# Reworking a minibinder against a Streptomyces I36-family protein

The target is a peptidase inhibitor family I36 protein from an unclassified Streptomyces, and the sequence below may be just one domain of it. The binder is a 78-residue helical minibinder. Both chains are numbered sequentially.

Target sequence: MDETALRGARRRRSYARAGSLTAGLLLAFGASTAFGASTAFAGQAAAFSCSGFGCDGHNPNIQTWQAGPSTARGVPYPLGALDLRVGTTDGDPYAWSRITYPTGSGGGWVYVNRRRTGGGDEEWGLAARGIGESGWNSSAGTNTINSWSGILYKPSYKQAQACVHLSSSSEDFCTPWY

Starting binder sequence: EVQDFEDTKELVKAVMEKLSPEQRAKVEKILSNKDQLDANKEFAEAHKEAIKKDLAIALAKGKFSPFKLTMVALLIRM

Here is the predicted structure of the unmutated complex.
Amino acid sequence: MDETALRGARRRRSYARAGSLTAGLLLAFGASTAFGASTAFAGQAAAFSCSGFGCDGHNPNIQTWQAGPSTARGVPYPLGALDLRVGTTDGDPYAWSRITYPTGSGGGWVYVNRRRTGGGDEEWGLAARGIGESGWNSSAGTNTINSWSGILYKPSYKQAQACVHLSSSSEDFCTPWY
Amino acid sequence: EVQDFEDTKELVKAVMEKLSPEQRAKVEKILSNKDQLDANKEFAEAHKEAIKKDLAIALAKGKFSPFKLTMVALLIRM
């Protein structure tokens, strides 16, 4: 199950608080009185209203990608595959961690690290999410899920590394830097 | 030897005292980066007790991977 298959998202800032309403055709139908107030009509397809570093932590599953997603680095870890995923949208490159994970295996966290190319300015444990966290996983087979971190902006002068933390052993496993 | 820390401030204090000056400087750098903290805000809120348990294990072992430094910073900002 590729993150690309998880339907792209349209760019959207969080509007839940304002409830602004478009008067036109939506009022004529009355099909949903919350049209303008609920800009989350396509919740699973919500767009990012961000760019560059401002996208750090956003969900890759609700993003429409111009290039990718694809695996730039992939390694096994004890319970499955660990992938550094990459994609490009609006000319900006992004990276995140994705794993396969057997359900019921104790849990943990997926995260991604970023550094300056060649080393330095290391940022560890960014955009971490719980393994199997609702909204951050998908079915990958019988009793197996895909689970992913939030994205990080990865410009050409930075590198990224995907990681998983297993709670039962308190051990971390990571891809090479990309 | 792994202690149960009910007071998050006590756990953080114990961990910070065990860190090297270099590791403490890394925690301070993370704390000064609002964007990094914001990127992990939901994670920290949802996993606070699991983070505390993991840091207690690290404290007992006396070894702190770089991810543990992020965990400490997240607890401080909560």

Most of the starting interface comes from the binder's helix 3. Its middle, with F43, H47, A50, I51 and D54, lies against the target's W109. Toward one end, N40 hydrogen-bonds to the backbone of the target's G125, A127 and A128, E42 forms a salt bridge with R129, and Q36 rests on L126. Toward the other end, D54 and I57 reach S170. The binder's helix 4 adds P66 against W124, F67 in among W109, Y111, G125 and H165, T70 on the backbone of W124, and M71 on W109.

Everything here is computed: a structure prediction model supplies the poses, and its interface score, not an assay, decides how each edit fares. Whether any of these designs really binds is unknown. Each round edits the running best, and an edit is carried forward only if it is predicted to improve on it.

## Helix 3, from W109 to the loops

The first edit is A50→Y. A50 is a small helix 3 residue resting against the target's W109. Owing to A50→Y, the complex is predicted to weaken, and by a large margin, so the running best keeps A50. Y50 still contacts W109, but H47 loses its hydrogen bond to W109 and D54 loses its bond to S170. A likely reason is size: a bulky ring where alanine sat may crowd out its neighbors' polar contacts.

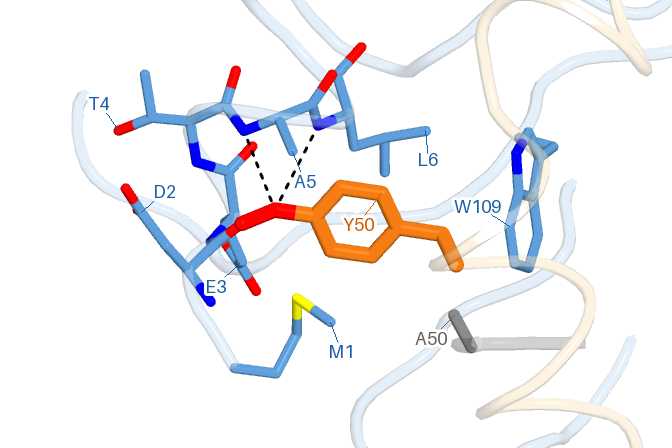
A50→Y on the binder, with the old side chain in gray, the new one in orange, and the target's W109 and M1 to L6 in blue. The close-ups each come from a single predicted structure, whose polar contacts are dashed; the discussion ignores those that don't recur across predictions.

Next is A39→Y, nearer the start of helix 3, where A39 only grazes the target's A127. With variant A39→Y on the binder, predicted affinity is about matched to the running best, so the edit is not kept. Y39 now lies against D56 and G57 in a target loop. The added contact brings no predicted gain, though the larger side chain evidently fits here.

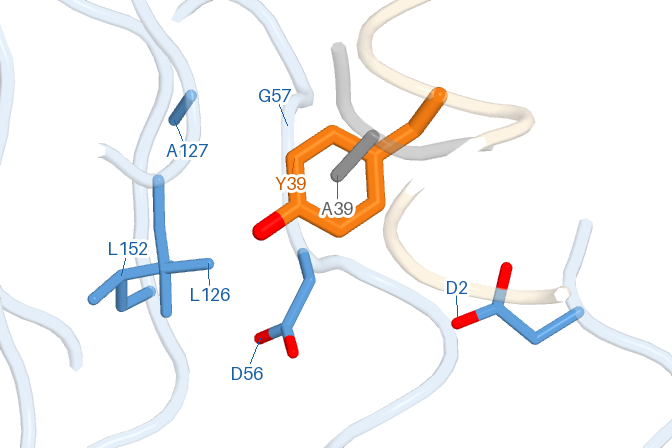
A39→Y on the binder, with the target's D2, D56, G57, L126, A127 and L152.

It is E42→P that is evaluated next. E42 is the helix 3 acid paired with the target's R129. The resulting binder is predicted to be about as tight as the running best, which stays unchanged. P42 has only a marginal contact with R129, and F43 no longer touches that arginine either. Losing a salt bridge without a predicted penalty suggests that this pairing contributes little here.

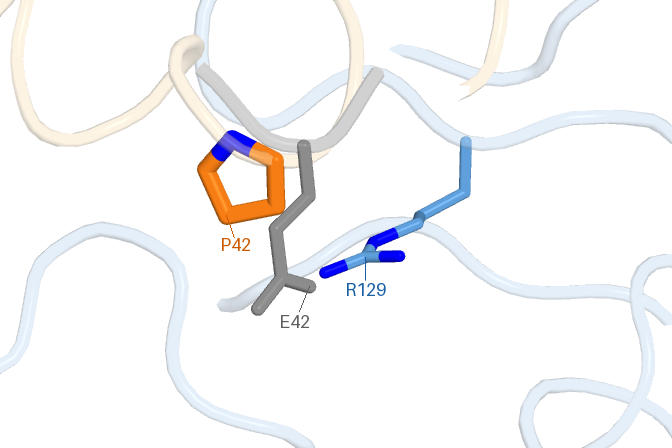
E42→P on the binder, beside the target's R129.

D54→S moves further along the helix. D54 touches W109 and hydrogen-bonds to the target's H165 and S170. Owing to D54→S, the complex is predicted to stay about as it was, and the running best keeps D54. S54 still hydrogen-bonds to H165 and S170, and its backbone bonds to S170 as well, while the contact with W109 goes and F43 loses R129. Serine is smaller and uncharged but still polar, which probably explains why it can stand in for aspartate.

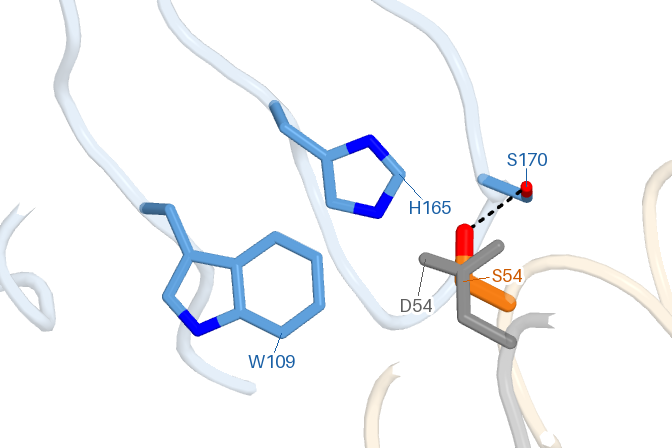
D54→S on the binder, with the target's W109, H165 and S170.

## Helix 4 and the loop leading into it

M71→Q is on helix 4, where M71 lies against W109. With variant M71→Q on the binder, predicted affinity is plainly increased relative to the running best, so Q71 is carried forward. Q71 stays in contact with W109, while H47 and A50 make less contact with that ring than before. The listed contacts don't explain the gain. They show only that a polar amide can take the place of a greasy side chain beside this tryptophan.

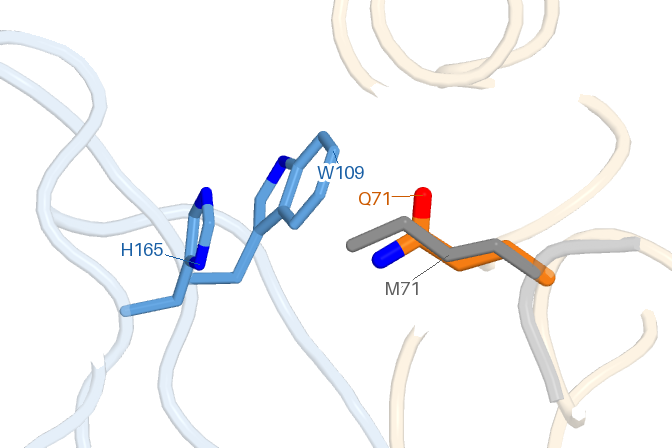
M71→Q on the binder, with the target's W109 and H165.

It is S65→K that is evaluated now, in the loop just before helix 4, where S65 sits at the fringe of the target's D172. The resulting binder is predicted to be far looser than the running best, and S65 stays. K65 makes no more of D172 than serine did, so the attraction one might expect between lysine and aspartate doesn't appear as a salt bridge. E42 picks up some contact with R129. Nothing in these contacts accounts for so large a drop.

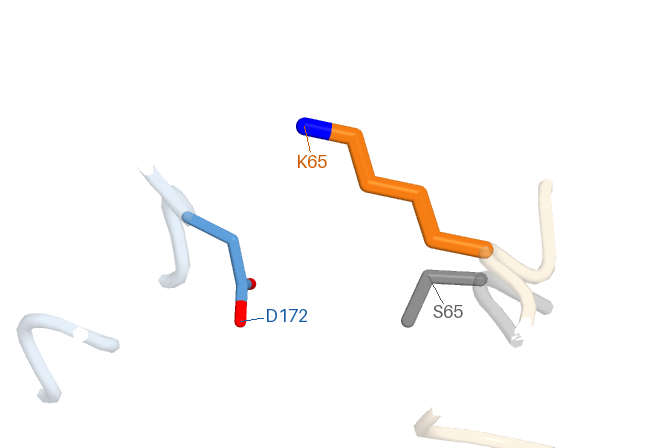
S65→K on the binder, beside the target's D172.

## Either side of the W124 loop

Q36→D returns to the start of helix 3. In the running best, Q36 hydrogen-bonds to the backbone of the target's W124 and rests on L126. Owing to Q36→D, the complex is predicted to weaken, and the edit is dropped. D36 does gain a salt bridge with R114 and touches E123 and L126, but it loses the bond to W124 and sits close to two target acids, D56 and E123. Repulsion between like charges probably outweighs the new pairing.

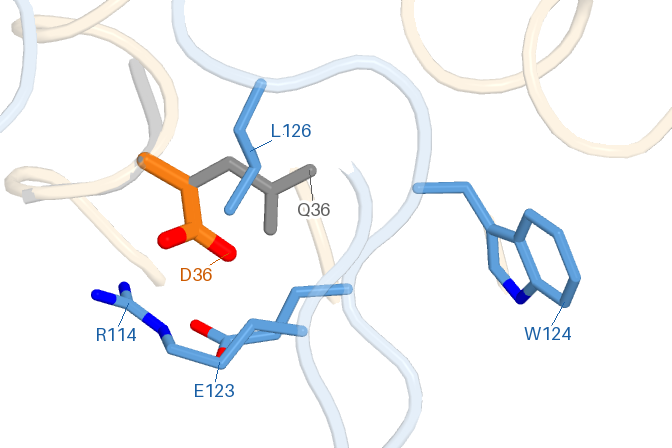
Q36→D on the binder, with the target's R114, E123, W124 and L126.

F67→E concerns the large helix 4 aromatic, which touches W109, Y111, G125 and A128. With variant F67→E on the binder, predicted affinity is about matched to the running best, so F67 remains. E67 keeps Y111 and adds W124, but it loses W109, G125 and A128, lies near the like-charged D172, and I51 also comes away from W109. On contacts alone a penalty would be expected, and the model doesn't show one.

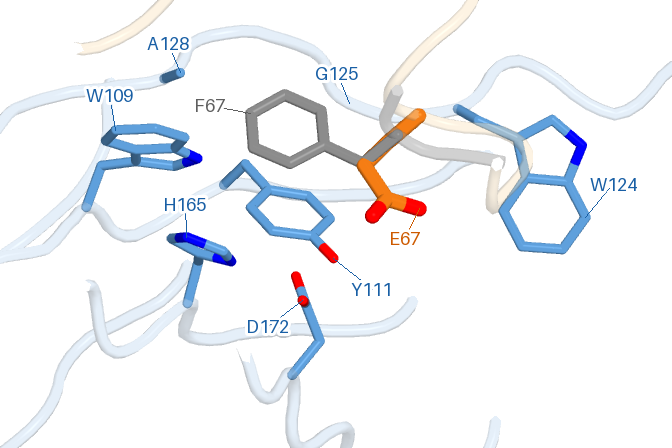
F67→E on the binder, with the target's W109, Y111, W124, G125, A128, H165 and D172.

It is Q36→G that is evaluated next, at the same glutamine as before, still bonded to the W124 backbone and resting on L126. The resulting binder is predicted to be looser than the running best, so Q36 stays. G36 has only a trace of contact with L126 and no bond to W124. Glycine has no side chain to reach the target, which is the likely reason.

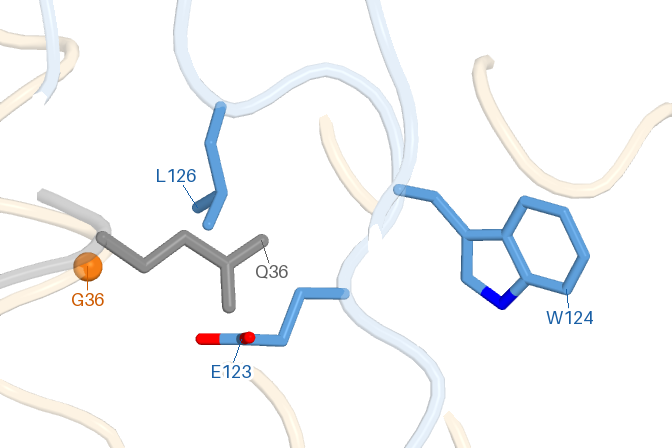
Q36→G on the binder, with the target's E123, W124 and L126.

## W109 and the residues around it

I51→W puts a larger aromatic in the middle of helix 3, where I51 lies against W109. Owing to I51→W, the complex is predicted to weaken greatly, and I51 is retained. W51 still touches W109, but three contacts elsewhere on the helix vanish: A39 with D56, N40 with the backbone of A128, and E42 with R129. The extra bulk may be pushing the helix away from its neighboring contacts.

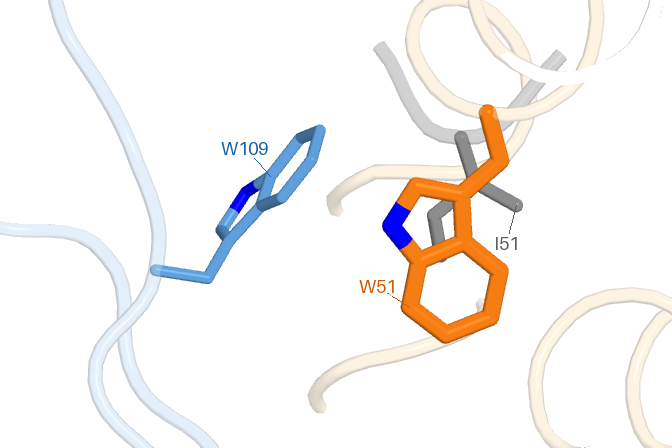
I51→W on the binder, beside the target's W109.

E42→D/P66→G/F67→L changes three residues together. E42 pairs with R129, P66 sits against W124, and F67 touches W109, Y111, G125 and A128. With this variant on the binder, predicted affinity is greatly decreased relative to the running best, and none of the three is kept. D42 has no steady contact, G66 has little left with W124, and L67 holds W109 and Y111 and gains H165 but loses G125 and A128. A39 also leaves D56. The overall loss of contact fits the drop, but the round can't say which edit matters most.

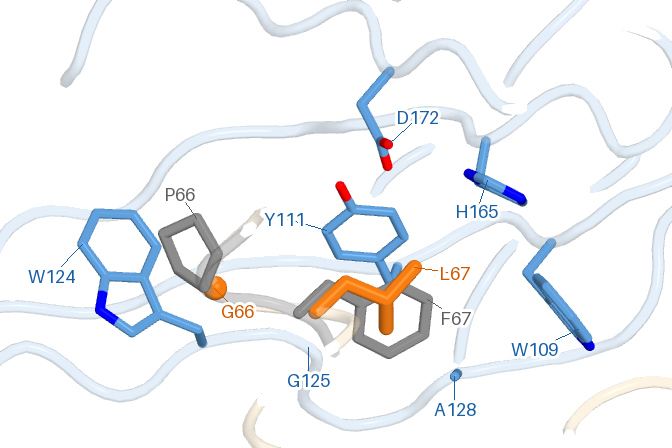
P66→G and F67→L on the binder, with the target's W109, Y111, W124, G125, A128, H165 and D172.

It is D54→T/F67→R/K68→H that is evaluated next. D54 touches W109 and bonds to H165 and S170, F67 fills its aromatic pocket, and K68 skirts H165, S170 and D172. The resulting binder is predicted to be far looser than the running best, which is unchanged. R67 gains a salt bridge with D172 and a hydrogen bond to H165, yet T54 loses its hydrogen bonds and H68 has no steady contact. The lost polar contacts at D54 may contribute, but the three edits can't be separated.

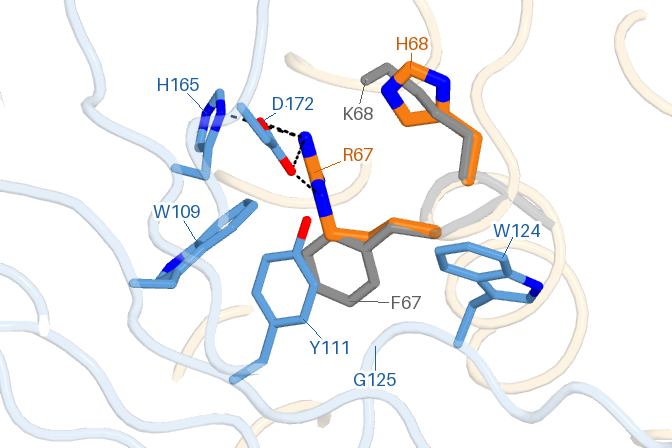
F67→R and K68→H on the binder, with the old binder laid onto the new pose and the target's W109, Y111, W124, G125, H165 and D172.

E42→K/H47→I/A50→Q returns to helix 3, where E42 pairs with R129, H47 hydrogen-bonds to W109, and A50 lies at the edge of W109. Owing to these edits, the complex is predicted to weaken greatly, and all three are dropped. The binder shifts on the target. I47 and Q50 both touch W109, D54 forms new bonds to W109 and S167, and K61 bonds to the backbone of S168, but K42 is left with slight contact near G54 and D56. Swapping an acid for a base beside R129 replaces attraction with repulsion, which may help move the pose, though no single edit can be blamed.

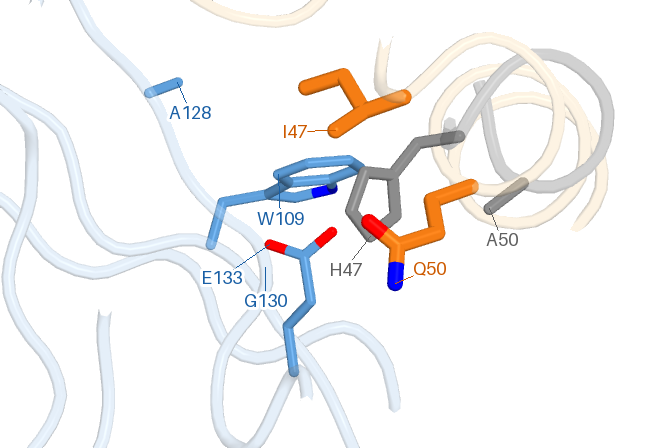
H47→I and A50→Q on the binder, with the target's W109, A128, G130 and E133.

## The loops from D56 to L126

D35→R/Q36→M/A39→L changes one end of helix 3. D35 is at the margin of F53, Q36 bonds to the W124 backbone and rests on L126, and A39 touches D56. With this variant on the binder, predicted affinity is plainly increased relative to the running best, so all three edits are carried forward. R35 forms salt bridges with D56 and E123, despite the like-charged R114 nearby. M36 spreads over E123, W124 and L126, and L39 reaches D56 and L126. A base facing two acids, beside greasy side chains near L126, is a sensible match, but the credit belongs to the set.

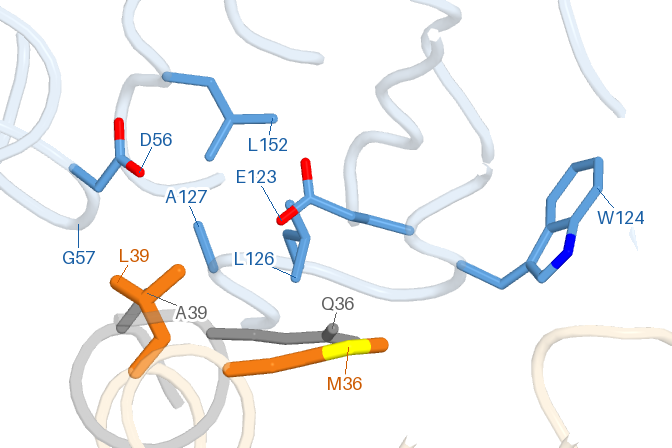
Q36→M and A39→L on the binder, with the target's D56, G57, E123, W124, L126, A127 and L152.

It is P66→K that is evaluated on this new background, with P66 at the start of helix 4 against W124. The resulting binder is predicted to be looser than the running best, so P66 stays. K66 keeps W124 and gains a salt bridge with D121, and F43 gains R129, but M36 loses E123. The new salt bridge evidently doesn't pay for itself, and the contacts don't clearly show why.

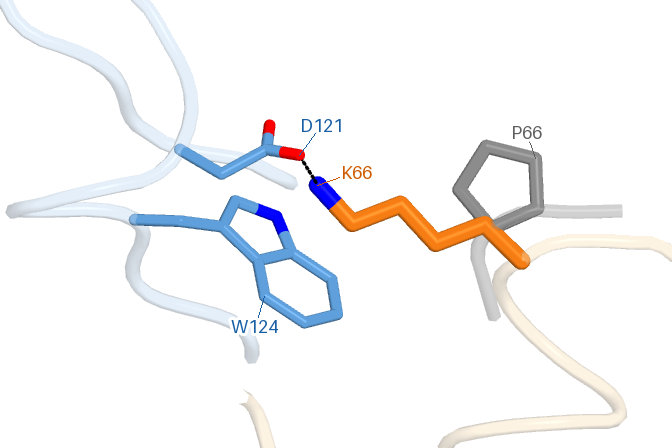
P66→K on the binder, with the target's D121 and W124.

The overall best is therefore the starting design with M71→Q and D35→R/Q36→M/A39→L, predicted to be far better than the start.

Final binder sequence: EVQDFEDTKELVKAVMEKLSPEQRAKVEKILSNKRMLDLNKEFAEAHKEAIKKDLAIALAKGKFSPFKLTQVALLIRM

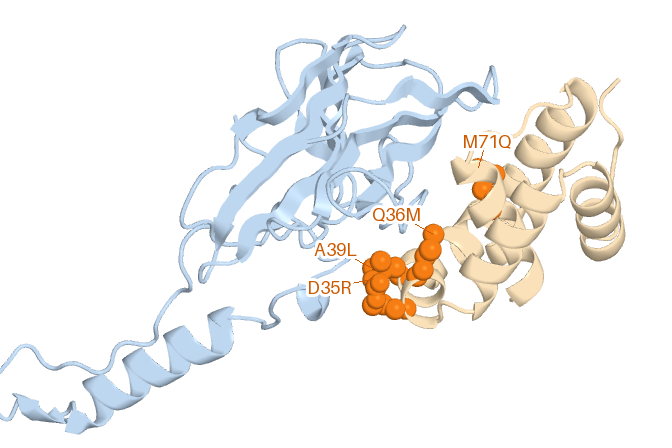
The whole final complex, with the target in pale blue, the binder in pale orange, and the side chains that differ from the start as orange spheres.

## What this target wants from a binder

The predictions favor a helix lying along W109 with modest side chains. Position 50 should stay small and position 51 a mid-sized aliphatic, since a large aromatic at either costs a great deal. Beside them, Q71 is the one single edit predicted to help.

Near D56, E123 and L126, the predictions favor a base at 35 and greasy reach at 36 and 39, with the caveat that these were tested only as a set. Position 36 needs a side chain that reaches the target without a negative charge, as both aspartate and glycine lose ground there.

At 54, a small polar group that bonds to H165 and S170 is enough; threonine appears only in a losing group. Proline at 66 and serine at 65 are best left alone, because lysine hurts at both, even where it gains a salt bridge. The acid at 42 and the aromatic at 67 look less critical, since E42→P and F67→E each cost nothing noticeable, though other changes there appear in losing groups.

The main things to avoid are bulk against W109, acids facing D56 and E123, and the assumption that one new salt bridge will make up for a poorer fit.